# An antibody Fv against a death-on-curing family toxin

The target is a type II toxin-antitoxin system death-on-curing family toxin from Marinihelvus fidelis.

Target sequence: MRNRAVFYWLDKPEILAQQRLLIDIYGGAHGVLNEGALDSTLARPVNLNAYEGVDDPCRLAACYGYGFAKNHCFVDGNKRVALVTMDVFLGLHDLDLCASEPEAVAIILALCTDDLNEDELARWLRLNTRPLD

Starting heavy (HC) and light (LC) variable domains, each numbered sequentially: VH: QVQLVQSGAEVKKPGSSVKVSCKASGYNFVKYKMNWVRQAPGQGLEWMGWIRLKYDLTYYNPKFKGRVTITADKSTSTAYMELSSLRSEDTAVYYCARFTGIRRKDYWGQGTTVTVSS VL: DIVMTQSPDSLAVSLGERATINCRSSQSLKGLSGIDRLEWYQQKPGQPPKLLIYKVSTRFSGVPDRFSGSGSGTDFTLTISSLQAEDVAVYYCFHQLTMFATFGGGTKVEIK

Folding the sequences together gives this model.
Amino acid sequence: MRNRAVFYWLDKPEILAQQRLLIDIYGGAHGVLNEGALDSTLARPVNLNAYEGVDDPCRLAACYGYGFAKNHCFVDGNKRVALVTMDVFLGLHDLDLCASEPEAVAIILALCTDDLNEDELARWLRLNTRPLD
Amino acid sequence: QVQLVQSGAEVKKPGSSVKVSCKASGYNFVKYKMNWVRQAPGQGLEWMGWIRLKYDLTYYNPKFKGRVTITADKSTSTAYMELSSLRSEDTAVYYCARFTGIRRKDYWGQGTTVTVSS
Amino acid sequence: DIVMTQSPDSLAVSLGERATINCRSSQSLKGLSGIDRLEWYQQKPGQPPKLLIYKVSTRFSGVPDRFSGSGSGTDFTLTISSLQAEDVAVYYCFHQLTMFATFGGGTKVEIK
């Protein structure tokens, strides 16, 4: 028996609570628009790690960010959920997303307009992430 | 090296409010959640909520929502917890604490005793 | 939400004997990662809580070998293999997620 590298995956209850919080702060409508999209978005980084051997936290964070930005899981707040989810995932793994908030928002908007792809998002995360203190 | 230093003990009358401070040093205050936990005499620990200045996030235990306000001042690296409409049941020790990450970190303030009596 | 229930509420154990504390969660604590996010805190009178164990069974830095944790899913145990005088305290199980945190009700451990 070998111990695998351990990632703390973000579960549906946590993401739902995060969307509710962000809507309460910034406005918009609560709620899940597409349950299947939410389930697949949460499963995909787990599957990249388990079946494709992806061990880079930034690449896994990009998988969350891309999915939440693009898959329309929620009625509102998808871009903010994408950004905060990447930040939370990296923080759970002792990494700080240190880009300015305006720059991070611009990057998420570029995903939404197809001016940035998922691999380019991962690269941007690597360049803007450093160890937490 | 990390230190969380809280304001001194308070004695308050029912119906008033109290604001407890927690000054942080030794780490980047903006990046981490600061939690508040209270403990009434002879009772267990109750988690109240947290603030994280990165993305201006604040979250409250529903039990306390409506009476508690958690704020922070990044220029002084100080978190605040304000509890309004005080009752005798709010007599407790109030702690600030930081717990985050896979590599579990455990930093607690020394506690602030708030006594609510008429 | 998740409720953490500890038993017993208090426990008297002779010096050098084994103390066993139980914690039950209302829901499984095991996430997609297969890791239970269950921790144990020790609190002595007049002091803030001190982390003993995280991830069910991993001792925090400086915690003596006599403290051990076990369990999975909804049922967890803290064991003090040979109680020392300095172990007189209240012990709390603790669960946290990124948004939520919950303490158990506590178990007071005393010298018999």
């Amino acid at each position: 028996m070998r111990n695998r590298a351990v990632f703390y995956w973000l579960d549906k209850p946590e993401i739902l609570a995060q969307q509710r919080l962000l809507i309460d702060i910034y406005g918009g409508a609560h709620g899940v628009l597409n349950e299947g999209a939410l389930d697949s978005t949460l499963a995909r980084p787990v599957n990249l790690n388990a079946y494709e051997g992806v061990d880079d936290p930034c690449r896994l964070a990009a998988c969350y960010g891309y999915g939440f930005a693009k898959n329309h899981c929620f009625v509102d707040g998808n871009k903010r959920v994408a950004l905060v989810t990447m930040d939370v995932f990296l923080g759970l793994h002792d990494l700080d997303l240190c880009a300015s908030e305006p720059e991070a928002v611009a990057i998420i908007l570029a995903l939404c307009t197809d001016d940035l792809n998922e691999d380019e998002l991962a690269r941007w995360l690597r360049l803007n992430t450093r160890p937490l203190d | 090296q990390v230190q969380l230093v809280q304001s001194g003990a308070e004695v308050k009358k029912p119906g008033s409010s109290v604001k407890v401070s927690c000054k942080a040093s030794g780490y980047n205050f903006v990046k981490y959640k600061m939690n508040w936990v209270r403990q009434a005499p002879g009772q267990g620990l109750e988690w109240m909520g947290w603030i994280r200045l990165k993305y201006d996030l604040t979250y409250y235990n529903p039990k306390f929502k409506g009476r508690v306000t958690i704020t922070a001042d990044k220029s002084t690296s100080t978190a605040y917890m304000e509890l309004s409409s005080l009752r005798s049941e709010d007599t407790a020790v109030y702690y600030c604490a930081r717990f985050t990450g896979i590599r579990r970190k455990d930093y607690w303030g020394q506690g602030t005793t708030v006594t609510v009596s008429s | 939400d998740i409720v953490m229930t500890q038993s017993p509420d208090s426990l008297a154990v002779s010096l050098g004997e084994r103390a066993t504390i139980n914690c039950r969660s209302s829901q499984s604590l095991k996430g997609l990662s297969g890791i239970d996010r269950l921790e144990w805190y020790q609190q002595k009178p007049g002091q803030p809580p001190k982390l003993l164990i995280y991830k069910v069974s991993t001792r925090f830095s400086g915690v003596p070998d006599r403290f051990s944790g076990s369990g999975s899913g909804t049922d967890f145990t803290l064991t003090i293999s040979s109680l020392q005088a300095e172990d007189v305290a209240v012990y709390y199980c603790f669960h946290q997620l990124t948004m939520f945190a919950t303490f158990g009700g506590g178990t007071k451990v005393e010298i018999k």

All structures and binding changes here are computed predictions, and none has been confirmed by measurement.

## The LC loops and HC CDR2

What happens with LC S33Y/F100L? Computed binding drops sharply, and the design cannot be placed on the toxin with confidence. In the starting design, LC S33 in CDR1 only grazes target F7, Y8 and W9, while LC F100 in CDR3 rests on target A17. Tyrosine may crowd the first site, or leucine may cover the second less well, but the two effects cannot be separated.

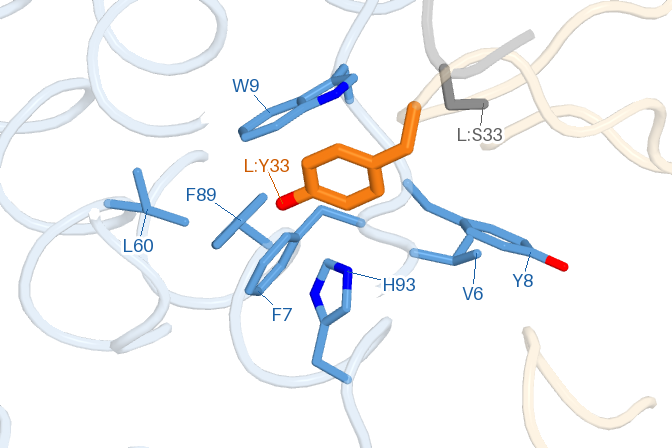
LC S33Y is overlaid on the earlier design's pose near target F7, Y8 and W9, with the old side chain gray, the new one orange and target residues blue. Dashes in these pictures mark polar contacts in a single prediction; the text goes by what most predictions agree on, which may be fewer bonds.

How does HC R52W fare? Computed binding goes far down, with no reliable pose. HC R52, in CDR2, forms a salt bridge with target D87. Tryptophan is bulky and uncharged, so it probably makes a poor partner for this acidic spot.

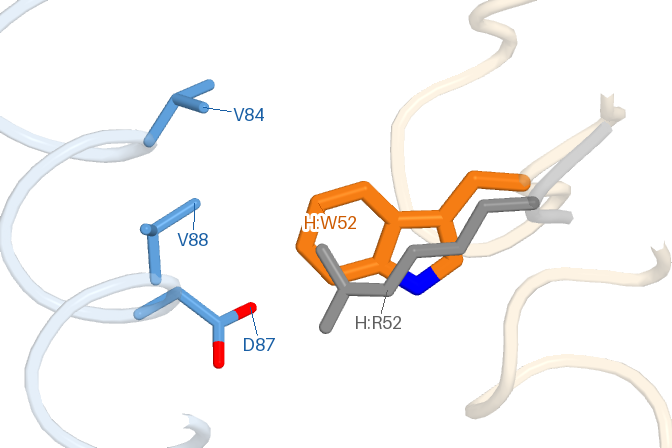
HC R52W is shown with target V84, D87 and V88.

## Around target Y8 and L92

What does HC G101D do? Computed binding goes up, making this the best design so far. The CDR3 glycine hardly reaches target L92 and D94, whereas aspartate packs against L92. No salt bridge appears, so the benefit probably comes from filling space rather than from charge.

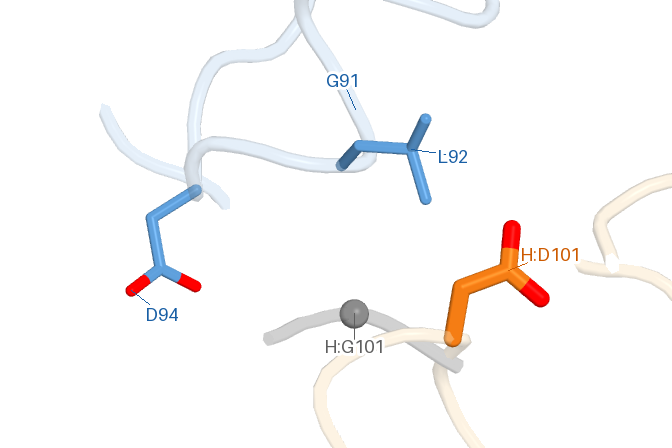
HC G101D is shown with target G91, L92 and D94.

And LC T98H, in CDR3? Computed binding falls a long way, and the pose becomes uncertain. LC T98 hydrogen-bonds to target E14 through both backbone and side chain, and packs against target V88 and L92. Threonine's hydroxyl and methyl suit this mix of polar and greasy neighbors, and a histidine ring may simply not fit.

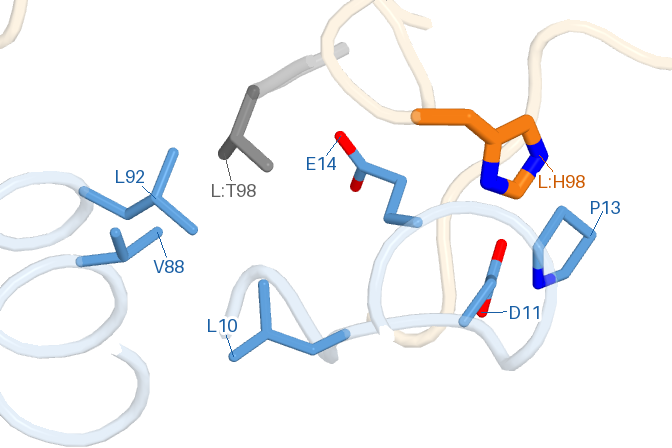
LC T98H is overlaid on the earlier design's pose near target E14, V88 and L92.

What comes of LC R37Y? The result is a large drop in computed binding and no dependable placement. LC R37, in CDR1, lies against target Y8. Arginine can bend to settle beside an aromatic ring, and a stiffer, neutral tyrosine may be unable to copy that arrangement.

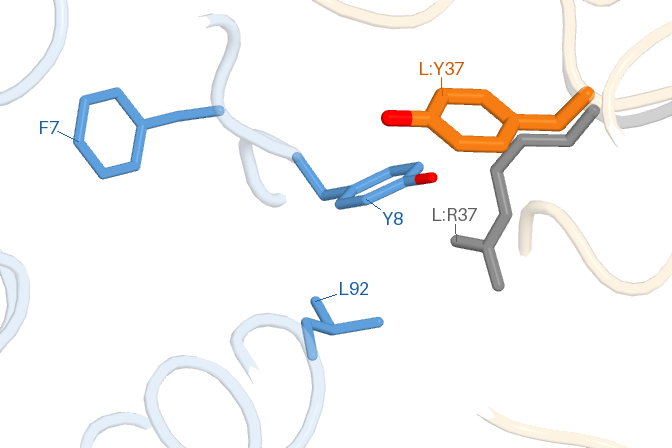
LC R37Y is overlaid on the earlier design's pose near target F7, Y8 and L92.

## LC CDR1 and the HC contacts

What about HC Y59S with LC S33D? Computed binding goes down. In the best design so far, HC Y59 in CDR2 only brushes target A17, and its serine replacement packs on target L21. LC S33 hydrogen-bonds to the backbone of target F7 and W9, while aspartate barely meets that loop, and LC I35 also loses contact with target Y8. The missing hydrogen bonds are a plausible cause, though neither swap is tested alone.

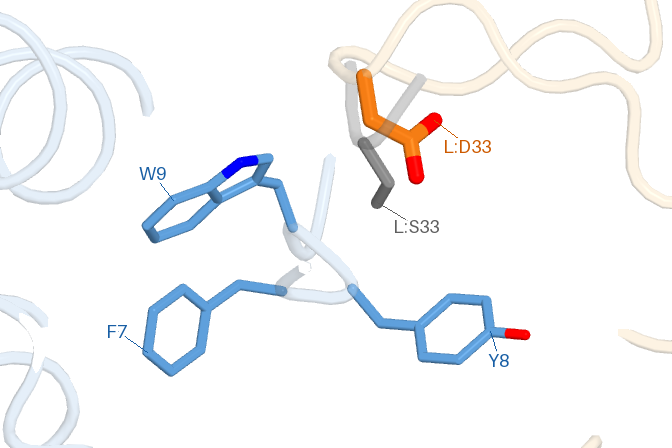
LC S33D is shown with target F7, Y8 and W9.

Where does HC K31L lead? Computed binding declines steeply, leaving no trustworthy pose. HC K31, in CDR1, both packs against target D96 and forms a salt bridge with it. Leucine keeps a hydrocarbon surface but has no charge, which suggests that the ion pair matters.

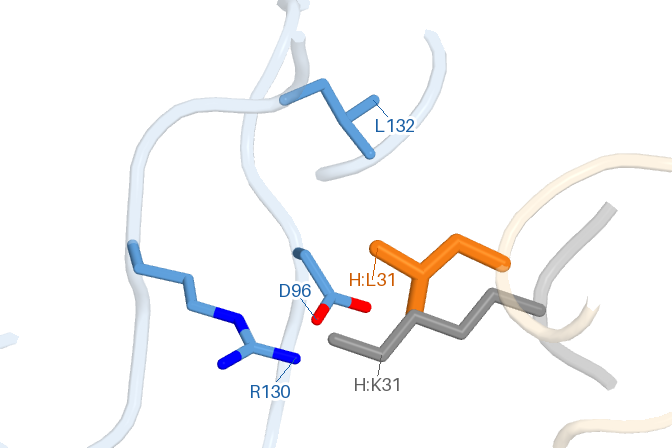
HC K31L is shown with target D96, R130 and L132.

How do the CDR1 swaps LC G31P/I35Y play out? Computed binding is much lower, and the model finds no convincing placement. LC G31 lightly touches target D11, and LC I35 packs on target V6 and Y8. Proline could distort the binder's loop, or tyrosine could crowd the target, and either might be responsible.

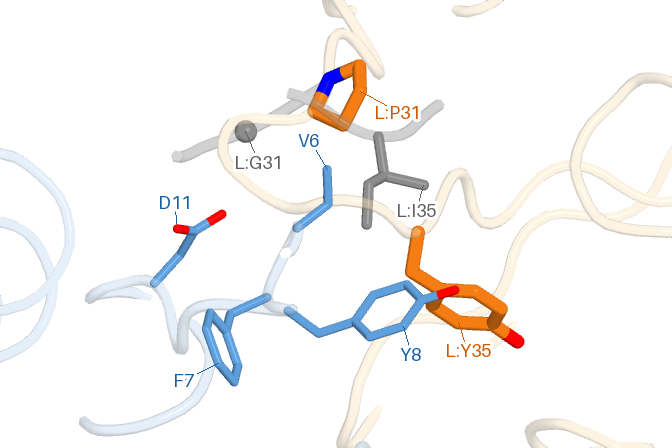
LC G31P/I35Y is overlaid on the earlier design's pose near target V6, F7, Y8 and D11.

## HC CDR3 and CDR2

What is the effect of HC D101I? Computed binding rises, and isoleucine replaces aspartate in the best design so far. Aspartate packs only on target L92, while isoleucine reaches both L92 and Y8, a likely better match for their nonpolar surfaces. Elsewhere, HC K31 gains contact with target L132, HC I102 with target H93 and LC T98 with target Y8, although LC I35 lets go of Y8.

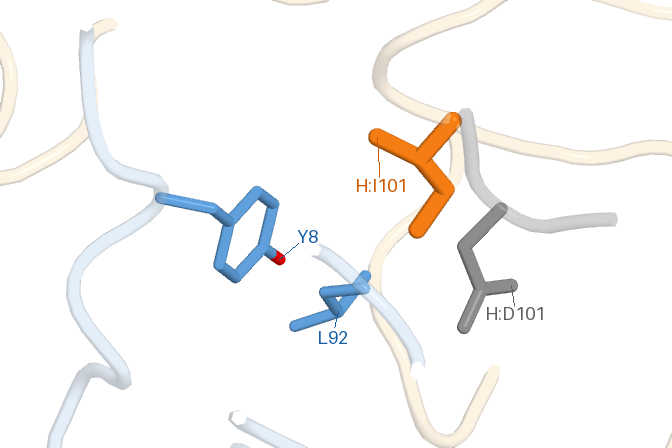
HC D101I is shown with target Y8 and L92.

What does HC Y59H change? It brings computed binding down. HC Y59 now packs on target A17 and L21, but histidine holds no lasting contact. Tyrosine's longer, less polar side chain seems better suited to covering this face of the helix.

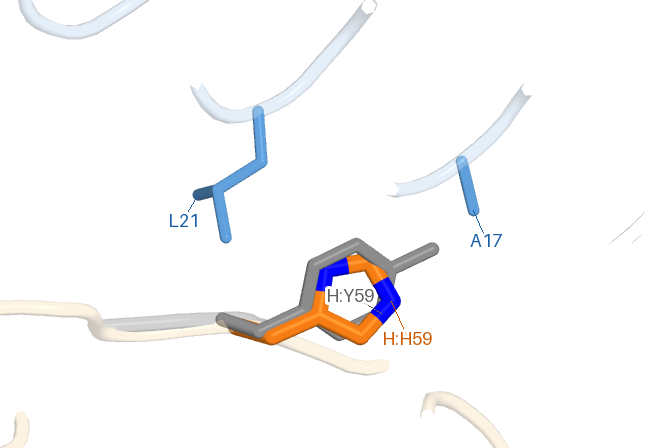
HC Y59H is shown with target A17 and L21.

And HC I101F? Computed binding goes down by a wide margin. Phenylalanine keeps isoleucine's contact with target L92 but misses target Y8, and LC T98 loses Y8 too. Taken with glycine and aspartate, this suggests a site that rewards a medium-sized side chain, ideally nonpolar, and accommodates a large ring poorly.

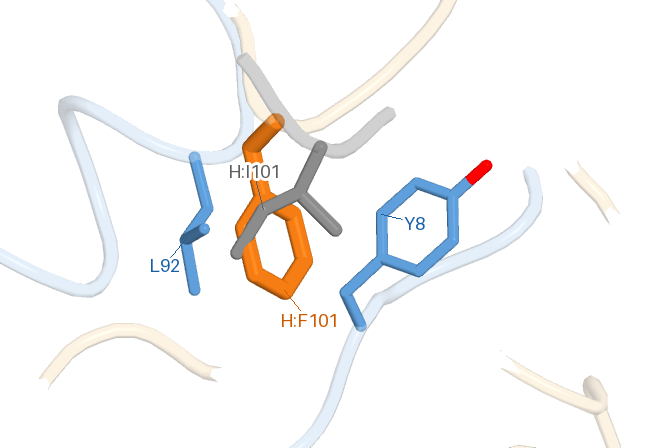
HC I101F is shown with target Y8 and L92.

## HC CDR3 and the LC loops

How does HC I102T with LC L97N turn out? Computed binding goes up, and both CDR3 swaps join the best design so far. HC I102 packs on target Y8, L92 and H93. Threonine keeps Y8 and L92 and makes a side-chain hydrogen bond to the L92 backbone. LC N97 packs on target E14 as leucine did, while LC L32 stops packing on target D11. The new hydrogen bond may help, as may a polar neighbor for E14, but the gain belongs to the pair.

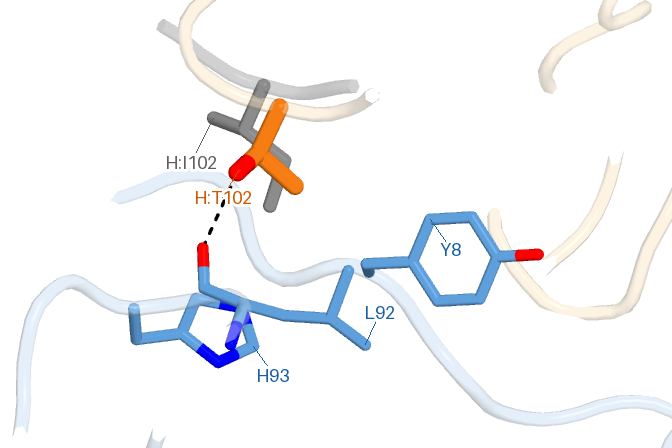
HC I102T is shown with target Y8, L92 and H93.

What follows from LC L32S/N97G? Computed binding decreases. In CDR1, LC S32 keeps the backbone hydrogen bond to target D11 and adds one from its side chain, but gives up leucine's packing on target L42 and V46. LC G97 scarcely touches target E14, where asparagine packed.

Other contacts shift too. HC Y55 gains a backbone hydrogen bond to target Y26, and LC I35 and T98 gain packing. Meanwhile HC K31, HC Y59 and LC F100 lose target L132, A17 and P13, respectively. The lost packing may outweigh the gains, though neither swap can be singled out.

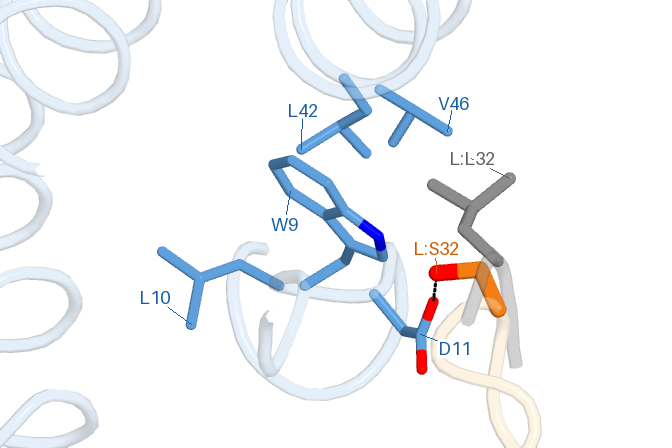
LC L32S is shown with target D11, L42 and V46.

What about HC R103K, in CDR3? Computed binding holds about steady, so arginine stays. Both side chains pack against target D94 and form a salt bridge with it, suggesting that either long, positive residue serves.

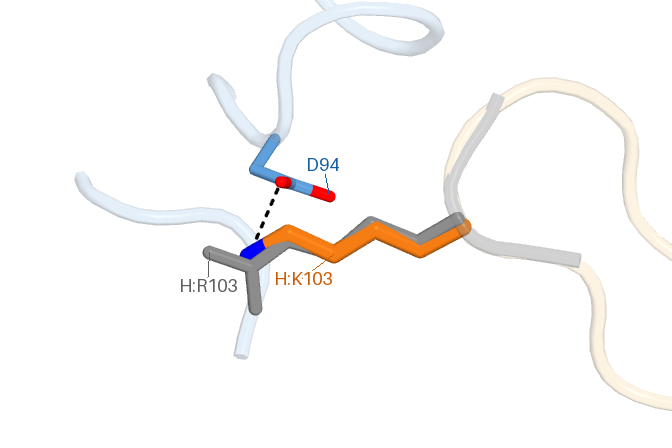
HC R103K is shown with target D94.

## What this toxin wants from a binder

The best design overall carries HC G101I/I102T and LC L97N. Its computed binding is far above that of the starting design, and its interface is predicted with confidence.

Its sequence: VH: QVQLVQSGAEVKKPGSSVKVSCKASGYNFVKYKMNWVRQAPGQGLEWMGWIRLKYDLTYYNPKFKGRVTITADKSTSTAYMELSSLRSEDTAVYYCARFTITRRKDYWGQGTTVTVSS VL: DIVMTQSPDSLAVSLGERATINCRSSQSLKGLSGIDRLEWYQQKPGQPPKLLIYKVSTRFSGVPDRFSGSGSGTDFTLTISSLQAEDVAVYYCFHQNTMFATFGGGTKVEIK

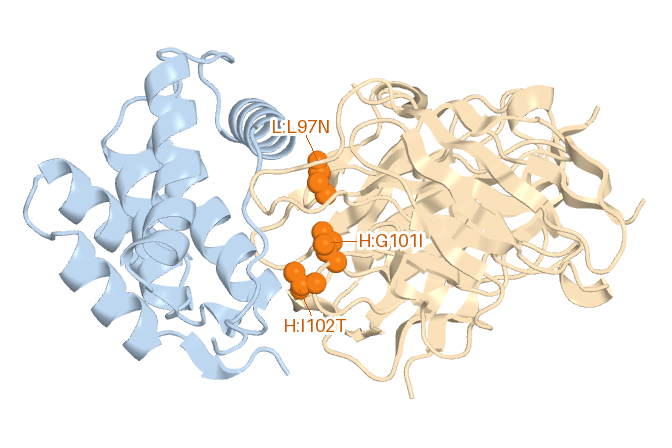
The whole complex is shown with the target pale blue, the binder pale orange and the side chains changed from the start as orange spheres.

The predictions favor positive side chains facing the target's aspartates: HC K31 at D96, HC R52 at D87, and arginine or lysine at HC 103 for D94. HC K54, never swapped, bridges both D87 and D96.

Around target Y8 and L92, they favor compact, branched residues: isoleucine at HC 101 and threonine at LC 98, which also hydrogen-bonds to target E14. LC R37 is preferred over tyrosine beside target Y8, and HC Y59 over histidine on target A17 and L21. Support for HC T102 and LC N97, and for keeping LC L32 and S33, comes only from paired swaps.

The predictions argue against removing the charge at HC 31 or 52, and against new rings at HC 101, LC 37 or LC 98. On this surface, a side chain's fit appears to count for more than its bulk.